User: The target is a DUF3791 domain-containing protein from Muribaculum.

Target sequence: MNTKLKKIGELLNICRKNRGLTQEEVGSMIGVQKAMVSKVENGLCVNFDTISRIAAALEVEPMVELKPVKKADKNIIDYVMTAIIEFAKRHRLTIKEASNYLNRFKGIDFLMEFYDVEHTLSFNDCVDDLTVVCQNNGGEIR

Starting antibody Fv, numbered sequentially along each chain: VH: EVQLVESGGGLVQPGGSLRLSCAASEFDIDNDLMSWVRQAPGKGLEWVSVIMGSDIIVYADSVKGRFTISRDNSKNTLYLQMNSLRAEDTGVYYCARSNRWTFYYWGQGTLVTVSS VL: DIQMTQSPSSLSASVGDRVTITCQASQDISKRLNWYQQKPGKAPKLLIFDVSNLYTGVPSRFSASGSGTDFTFTISSLQPEDIATYYCHQSHLLKTTFGQGTRLEIK

Structure prediction before any mutation:
Amino acid sequence: MNTKLKKIGELLNICRKNRGLTQEEVGSMIGVQKAMVSKVENGLCVNFDTISRIAAALEVEPMVELKPVKKADKNIIDYVMTAIIEFAKRHRLTIKEASNYLNRFKGIDFLMEFYDVEHTLSFNDCVDDLTVVCQNNGGEIR
Amino acid sequence: EVQLVESGGGLVQPGGSLRLSCAASEFDIDNDLMSWVRQAPGKGLEWVSVIMGSDIIVYADSVKGRFTISRDNSKNTLYLQMNSLRAEDTGVYYCARSNRWTFYYWGQGTLVTVSS
Amino acid sequence: DIQMTQSPSSLSASVGDRVTITCQASQDISKRLNWYQQKPGKAPKLLIFDVSNLYTGVPSRFSASGSGTDFTFTISSLQPEDIATYYCHQSHLLKTTFGQGTRLEIK
């Protein structure tokens, strides 16, 4: 689930309640059922048009900011693949086992988020960080 | 002006629990790395835990399994649930805002005393 | 874990003196070293990050240098308000660690 959609939904819920409106009333203002307003407020709707229409009915405007995401370019992909190989070597896993483990326990997410720092470390140090991240996020490999 | 205000400290017996709060203002806590750092009386600084933007969480070995870091973005508040407290957990607990472990802003701290 | 060792543990100096504190890492931490000032009864404050970059509002009498395992922090002309404990801090690994601190007093 996208945490940004959940935050937008929570803010819209607050705006609606501050105006003393029900979900049914907001839905009627934009031609949707109460259930759709509920989905948006719970972060379960990815339709930006629907989000914008609810916001407009509540006299607010959603601010859209495009932040650079770390796209999986060739350098990042190569780094992540090498990190998986080194993690597998350290912990005596197959590459498939290491990949599944790192993906499951937020290791890949960590590498993608902190690539600009982690790729400057030795792979021994990077694997130290990955081991710690995974252990703290449900993994059992020390 | 950025402000971090810790609360919830106090006196507790070994084995007890406390919940620390850190209310943030002038920035959204989900945009930064938020950490707890502690300092035993007369001693140096010890990092305790961090929560990252993707809800990746890391604990120091000394507290892992006993402490839980969390945040409530709607209240712009960071929490530290401390269970199974020990005497060595005694100290001032600082909430700190960071960019990859460089702690740019610190609250004034809240005192936790674990005493039998 | 990376251990950070500061020298000296304490020192006394006069106003106007040049003060130098060293910090040694147990392994190469490249340039991922920071310096904090903690005045008595107060929270720490960031002074210098990534070896030599002064944080916003930090007086120019503070400086630092180093790389790898050996790092140096300098106050060029000590002022009375510089009474504090100073900490080095490695941000190289996720398990970040601090030096034991150097207490600085005015004679």
């Amino acid at each position: 689930m996208n945490t940004k959609l959940k935050k937008i939904g929570e803010l819209l819920n607050i705006c609606r309640k501050n105006r003393g409106l029900t979900q049914e009333e907001v839905g009627s203002m934009i031609g949707v059922q109460k259930a759709m307003v509920s989905k948006v407020e719970n972060g379960l709707c990815v339709n930006f048009d629907t989000i914008s229409r609810i916001a407009a009915a509540l006299e607010v405007e959603p601010m859209v900011e495009l932040k650079p995401v770390k796209k999986a370019d060739k350098n990042i992909i190569d780094y992540v693949m090498t990190a998986i190989i080194e993690f597998a070597k350290r912990h005596r896993l197959t590459i498939k086992e290491a990949s599944n483990y790192l993906n499951r326990f937020k290791g890949i997410d960590f590498l993608m988020e902190f690539y600009d720092v982690e790729h400057t470390l030795s792979f021994n140090d990077c694997v130290d960080d990955l081991t710690v991240v995974c252990q703290n996020n449900g993994g059992e490999i020390r | 002006e950025v402000q971090l205000v810790e609360s919830g400290g106090g006196l507790v017996q070994p084995g007890g629990s406390l919940r620390l709060s850190c209310a943030a203002s002038e920035f959204d806590i989900d945009n930064d790395l938020m950490s707890w750092v502690r300092q035993a009386p007369g001693k140096g600084l010890e990092w305790v835990s961090v929560i990252m933007g993707s809800d990746i969480i890391v604990y120091a070995d000394s507290v892992k399994g006993r402490f839980t870091i969390s945040r409530d973005n709607s209240k712009n508040t960071l929490y530290l649930q401390m269970n199974s407290l020990r005497a060595e957990d005694t100290g001032v607990y600082y909430c700190a805002r960071s960019n990859r472990w460089t702690f740019y802003y610190w609250g004034q701290g809240t005192l936790v005393t674990v005493s039998s | 874990d990376i251990q950070m060792t500061q020298s000296p543990s304490s020192l006394s100096a006069s106003v106007g003196d040049r003060v130098t504190i060293t910090c040694q890492a147990s392994q190469d931490i490249s340039k991922r070293l920071n310096w904090y000032q903690q005045k008595p009864g107060k929270a720490p404050k960031l002074l210098i990050f990534d070896v030599s970059n002064l944080y916003t509002g930090v007086p120019s009498r503070f400086s630092a240098s180093g790389s790898g395992t050996d790092f140096t922090f300098t106050i060029s002309s000590l002022q009375p308000e510089d009474i504090a404990t100073y900490y080095c801090h490695q941000s190289h690994l996720l398990k970040t660690t601090f030096g034991q601190g150097t207490r600085l007093e005015i004679k």

All structures and effects on binding here are computed predictions, not measurements.

In the first step, would heavy-chain M52F with light-chain L93H change predicted binding?

Reply: Yes, it is predicted to weaken. In CDR-H2, F52 keeps methionine's contacts with the target's F110 and F114 and adds E113. In CDR-L3, H93 only grazes the target's D125, where leucine packed. The binder shifts, and light-chain Q27 loses its hydrogen bond to D125. That loosening may outweigh the added contact, but neither substitution is isolated, and both are dropped.

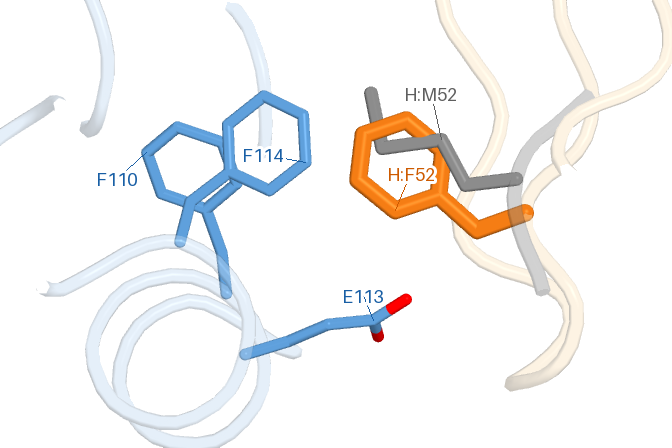
Heavy-chain M52F by the target's F110, E113 and F114, with the old side chain gray, the new one orange and target residues blue. The close-ups each come from a single predicted structure, whose polar contacts are dashed; a bond that most other predictions lack is treated as absent in the text.

User: Tell me if light-chain L93I alone compromises modelled binding.

Reply: Yes, modelled binding is compromised. Isoleucine rests against the target's D125 just as leucine does, so the contacts don't explain the loss. Leucine stays.

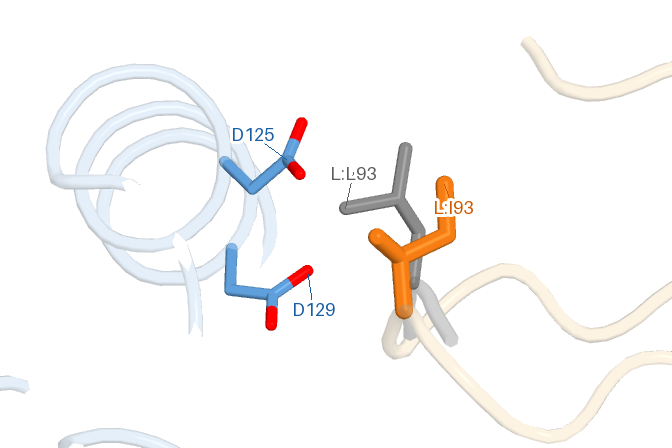
Light-chain L93I near the target's D125 and D129.

User: Does the heavy-chain G53S variant gain or lose predicted affinity?

Reply: Neither; predicted affinity is about the same. This CDR-H2 glycine hardly reaches the target's E113, whereas serine hydrogen-bonds to it. However, the binder moves, and heavy-chain S54 loses its backbone hydrogen bond to the target's K106. One bond seems to replace another, and G53 is kept.

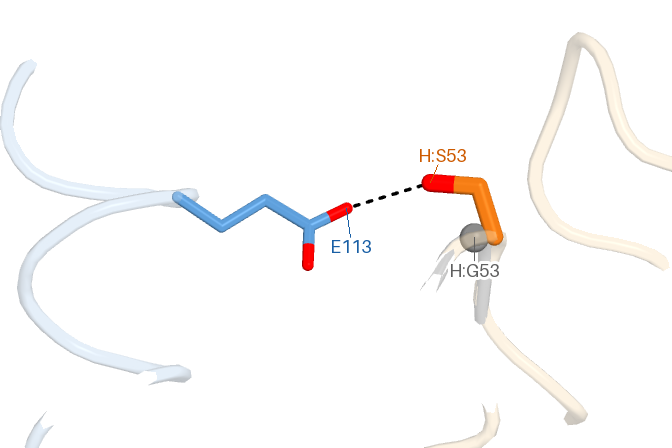
Heavy-chain G53S by the target's E113, with the old binder laid onto the new pose.

User: Would light-chain R32K with L93N be expected to bind differently from the best design so far?

Reply: Yes, much more weakly, according to the prediction. R32 in CDR-L1 lies against the target's V117, and L93 against D125. The variant has no reliable placement, so its contacts are unknown. Lysine keeps the charge without arginine's broad, flat tip, and asparagine removes nonpolar surface. Either could matter, and neither is kept.

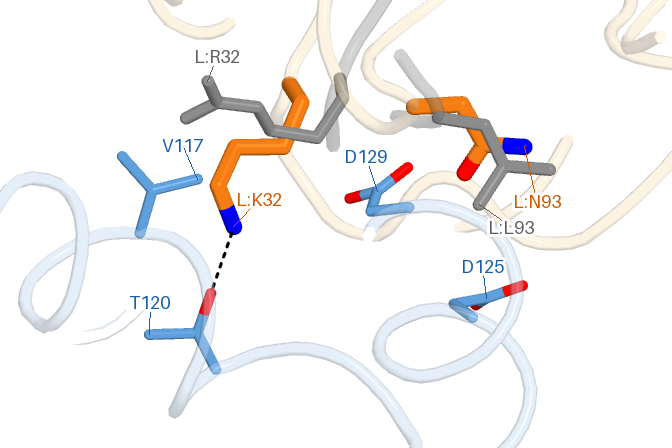
Light-chain R32K and L93N with the target's V117, T120, D125 and D129.

User: Tell me if heavy-chain N31D with L33K is predicted to compromise binding.

Reply: Yes, predicted binding suffers. In CDR-H1, N31 only brushes the target's K67, and D31 finds no steady partner. K33 still packs on the target's F114, but puts a charge where leucine offered a hydrophobic surface, which may be unfavorable. As the binder shifts, heavy-chain M52 leaves the target's F110 and light-chain Q27 loses its bond to D125. The pair is discarded.

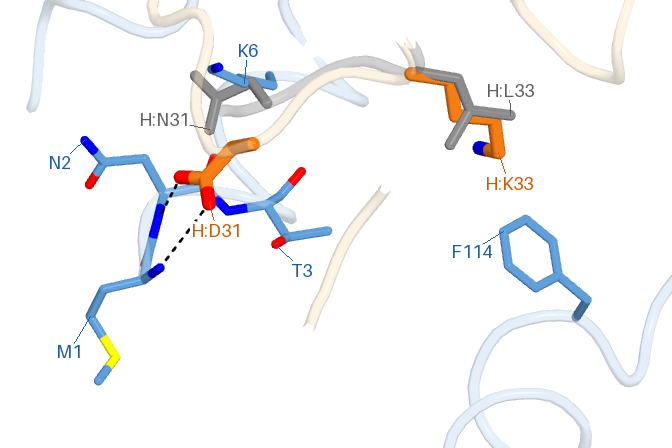
Heavy-chain N31D and L33K with the target's M1, N2, T3, K6 and F114, the old binder laid onto the new pose.

User: Does heavy-chain V58Q with Y59Q gain or lose modelled affinity?

Reply: It loses a great deal of modelled affinity. Both CDR-H2 residues meet the target's N136, V58 by packing and Y59 through a backbone hydrogen bond. The variant cannot be placed with confidence. Glutamine could in principle keep a backbone bond, so the original side chains may help hold this stretch in position. Both stay.

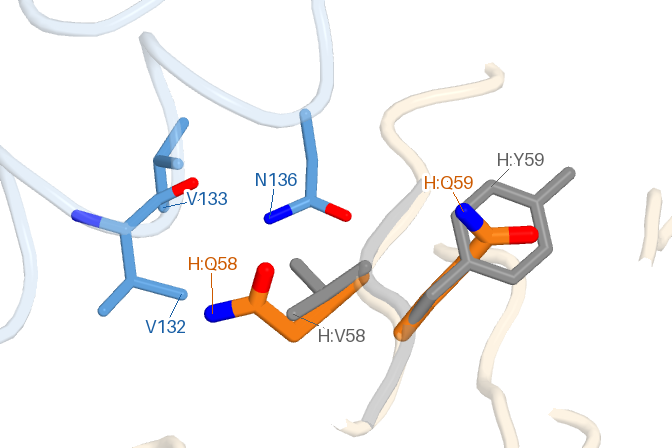
Heavy-chain V58Q and Y59Q near the target's V132, V133 and N136, with the variant laid onto the earlier pose.

User: Would heavy-chain D55L change the predicted binding?

Reply: Yes, it is predicted to be weaker. Leucine keeps this CDR-H2 position's backbone hydrogen bond to the target's K106, and a shift even brings heavy-chain R100 against the target's D116. The contacts don't explain the decline, though a bulky hydrophobic group may suit this spot poorly. D55 stays.

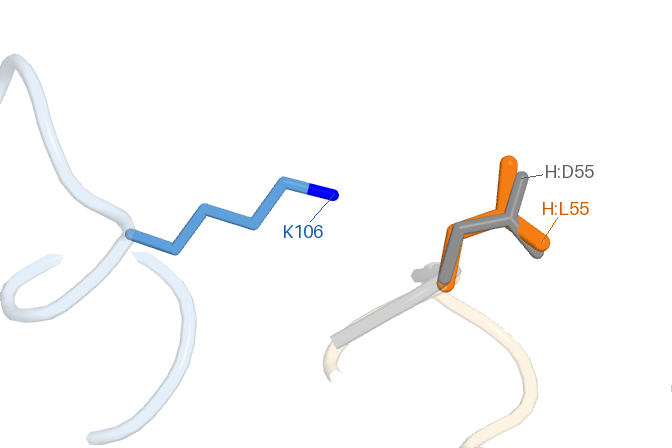
Heavy-chain D55L by the target's K106, with the old binder laid onto the new pose.

User: Tell me if heavy-chain R100G compromises binding in the prediction.

Reply: It doesn't; it strengthens predicted binding. R100 in CDR-H3 packs on the target's F114 and V117, while glycine only skims V117. The binder resettles: heavy-chain V58 gains the target's V133, and light-chain L94 stops packing on D129. Removing a large, charged side chain from a hydrophobic patch plausibly permits a better fit. This becomes the best design so far.

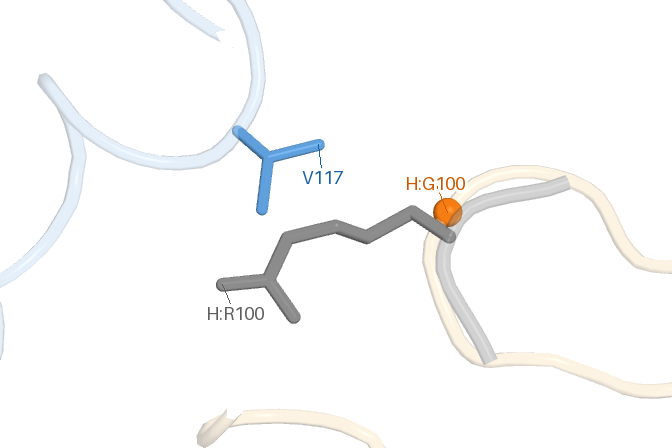
Heavy-chain R100G by the target's V117, with the old binder laid onto the new pose.

User: Does adding heavy-chain S54R and light-chain L94Y gain or lose predicted affinity?

Reply: It loses predicted affinity sharply. In the best design so far, S54 hydrogen-bonds to the target's E113, while L94 packs on F110 and makes a backbone hydrogen bond to D129. No dependable pose emerges for the variant. Both replacements are larger, so crowding is possible at either site, and neither is kept.

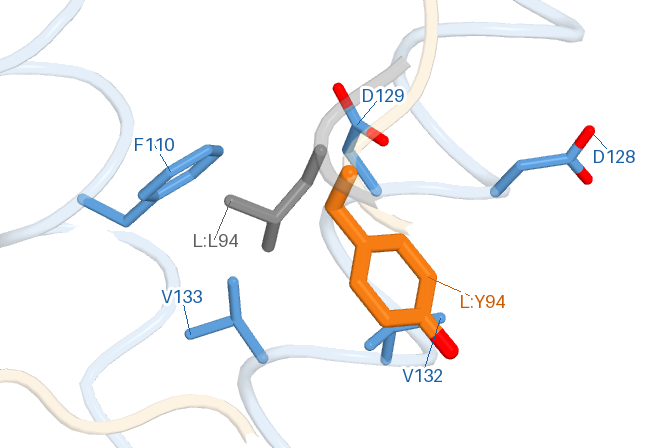
Light-chain L94Y near the target's F110, D128, D129, V132 and V133, with the variant laid onto the earlier pose.

User: Would light-chain K95L be predicted to bind any differently?

Reply: Yes, far more weakly in the prediction. Both side chains at this CDR-L3 position pack on the target's V132, but the binder shifts, and light-chain L94 trades its packing on the target's F110 for D129. Lysine's positive charge may be useful near this acidic helix, although it forms no salt bridge. K95 is retained.

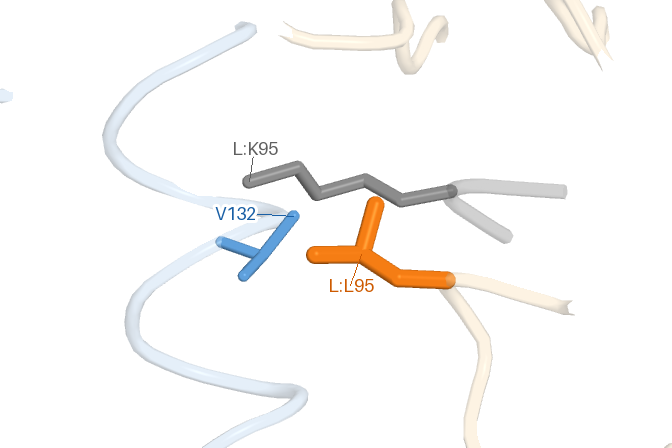
Light-chain K95L beside the target's V132.

User: Tell me if heavy-chain F103P with light-chain L94I compromises modelled binding.

Reply: No, modelled binding strengthens. I94 keeps the packing on the target's F110 and the backbone bond to D129, and now packs on D129 too. Neither phenylalanine nor proline at heavy-chain 103 steadily touches the target, so any effect is probably indirect, through the shape of CDR-H3. The binder shifts, costing light-chain R32 a hydrogen bond to the target's T120. Both substitutions enter the best design so far, and the credit cannot be divided.

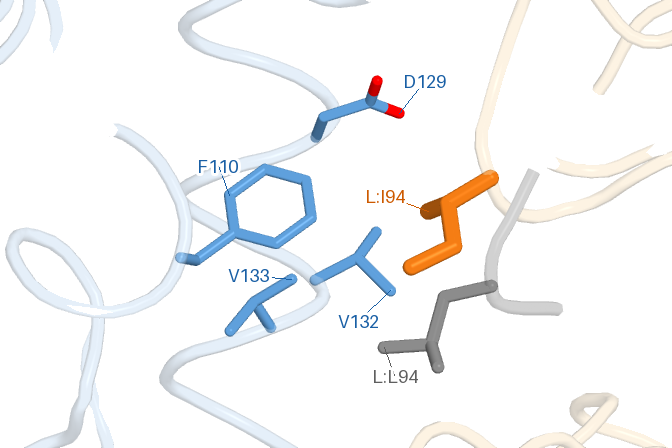
Light-chain L94I with the target's F110, D129, V132 and V133.

User: Does heavy-chain G53K with S54K gain or lose computed affinity?

Reply: Neither; computed affinity is essentially unchanged. K53 packs on the target's E113, which glycine only grazed. K54 exchanges serine's hydrogen bond to E113 for salt bridges with the target's D109 and E113, plus a backbone bond to K106. The charges match, but the cost of shedding water and ordering long side chains may cancel the benefit. The pair is not carried forward.

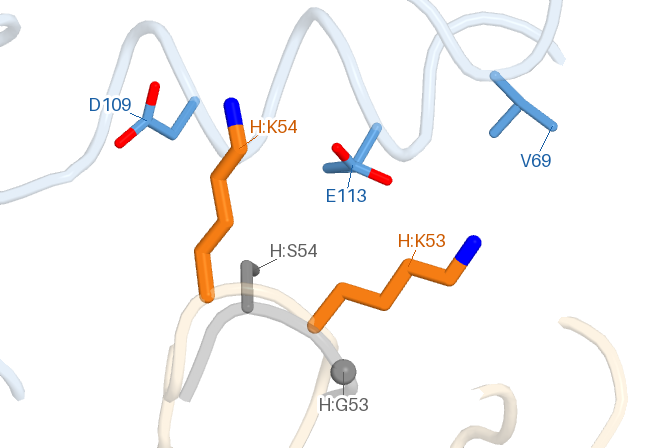
Heavy-chain G53K and S54K with the target's V69, D109 and E113.

User: Would light-chain L93I with I94R alter predicted binding?

Reply: Yes, it is predicted to be much weaker. L93 rests on the target's D125, and I94 against F110 and D129, but the variant's position is too uncertain to assign contacts. L93I was already unfavorable alone, and arginine may add a penalty by bringing bulk and charge beside F110. Both are dropped.

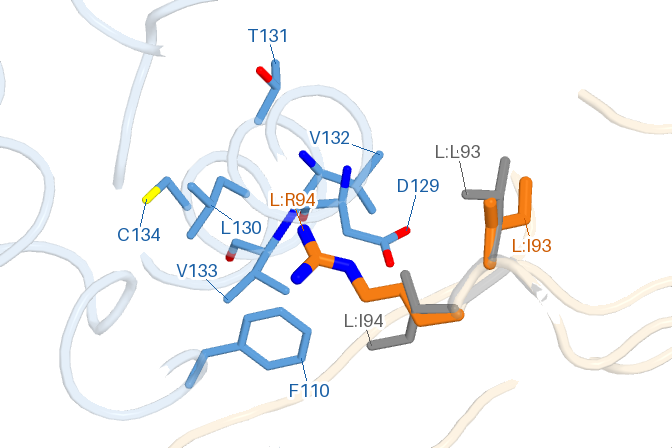
Light-chain L93I and I94R near the target's F110 and D129 through C134, with the variant laid onto the earlier pose.

User: Tell me if light-chain L93R is expected to compromise binding.

Reply: Yes, severely, in the prediction. Arginine keeps the contact with the target's D125 and adds salt bridges to D128 and D129. The binder shifts, and light-chain R32 regains its bond to the target's T120. These contacts don't account for the loss. Since isoleucine also fares worse, leucine's particular shape may matter more than charge pairing. L93 stays.

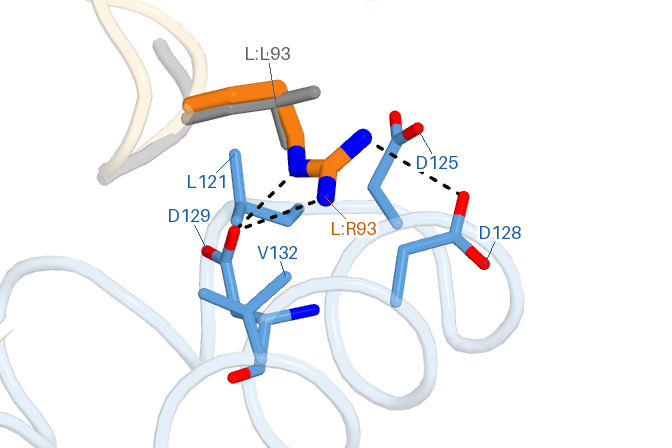
Light-chain L93R with the target's L121, D125, D128, D129 and V132.

User: Does heavy-chain D55G with W101Y gain or lose predicted affinity?

Reply: It gains predicted affinity. In CDR-H3, Y101 keeps tryptophan's packing on the target's F110, F114 and V117 and adds a hydrogen bond to E118, which suits a ring tipped with a hydroxyl. G55 gives up the backbone bond to the target's K106, but heavy-chain S54 gains one to E113, perhaps because glycine frees the loop. Light-chain R32 now packs on the target's V117 and bonds to T120, while light-chain I94 leaves F110. Neither substitution is isolated, and both join the best design so far.

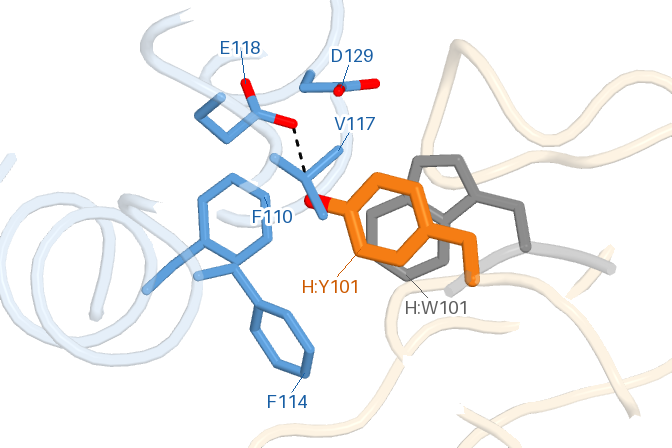
Heavy-chain W101Y with the target's F110, F114, V117, E118 and D129.

User: Would heavy-chain G53K with light-chain H92I change modelled binding?

Reply: Yes, modelled binding is far weaker, with no trustworthy pose. G53 now makes a backbone hydrogen bond to the target's E113, while H92 in CDR-L3 packs on L121 and hydrogen-bonds to D125. Isoleucine's side chain cannot make that bond. G53K was tolerated alongside S54K, which casts suspicion on H92I, but CDR-H2 has since changed, so either could be responsible. Neither is kept.

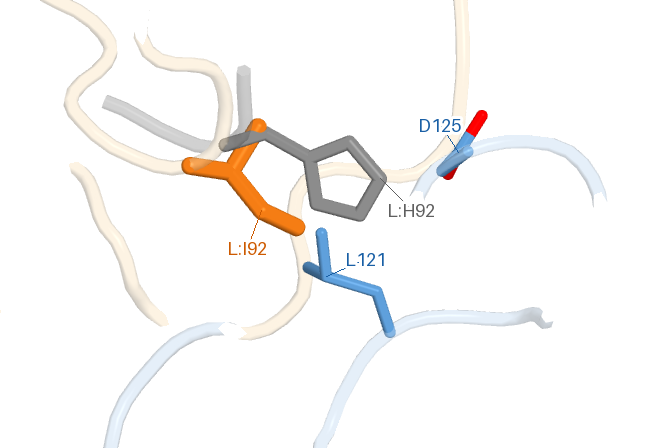
Light-chain H92I by the target's L121 and D125.

User: Which design is best overall, and what does this target want?

Reply: The best carries heavy-chain D55G, R100G, W101Y and F103P with light-chain L94I. It is predicted to bind far better than the start, with a confidently modelled interface.

Its sequence: VH: EVQLVESGGGLVQPGGSLRLSCAASEFDIDNDLMSWVRQAPGKGLEWVSVIMGSGIIVYADSVKGRFTISRDNSKNTLYLQMNSLRAEDTGVYYCARSNGYTPYYWGQGTLVTVSS VL: DIQMTQSPSSLSASVGDRVTITCQASQDISKRLNWYQQKPGKAPKLLIFDVSNLYTGVPSRFSASGSGTDFTFTISSLQPEDIATYYCHQSHLIKTTFGQGTRLEIK

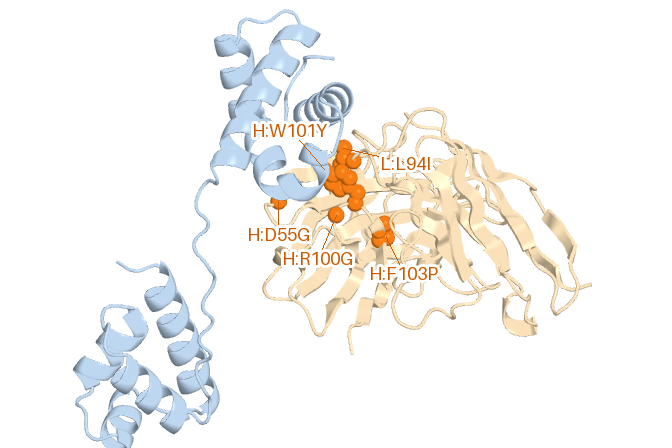
The whole final complex, with the target pale blue, the binder pale orange and side chains that differ from the start as orange spheres.

The predictions favor uncharged cover for the target's helical patch of F110, F114 and V117, supplied by heavy-chain L33, M52, I56 and Y101, whose hydroxyl also reaches E118. Beside that patch, they prefer glycine to arginine at heavy-chain 100.

In CDR-H2, small residues suffice at 53 to 55, with G53 and S54 bonding to the target's E113. Heavy-chain I57 and Y59 make backbone bonds to the target's N137 and N136, supported by packing from heavy-chain V58 and K64.

On the light chain, the predictions favor keeping the hydrogen-bonding Q27 and H92 at the target's D125, and R32 at V117 and T120. They also favor leucine at light-chain 93, a compact hydrophobic residue at 94 against the target's D129, and lysine at 95 against V132.

They argue against replacing light-chain L93 or K95, placing leucine at heavy-chain 55 and, less certainly, enlarging light-chain 94. Acidic as this surface is, neither variant that adds salt bridges to it improves predicted binding.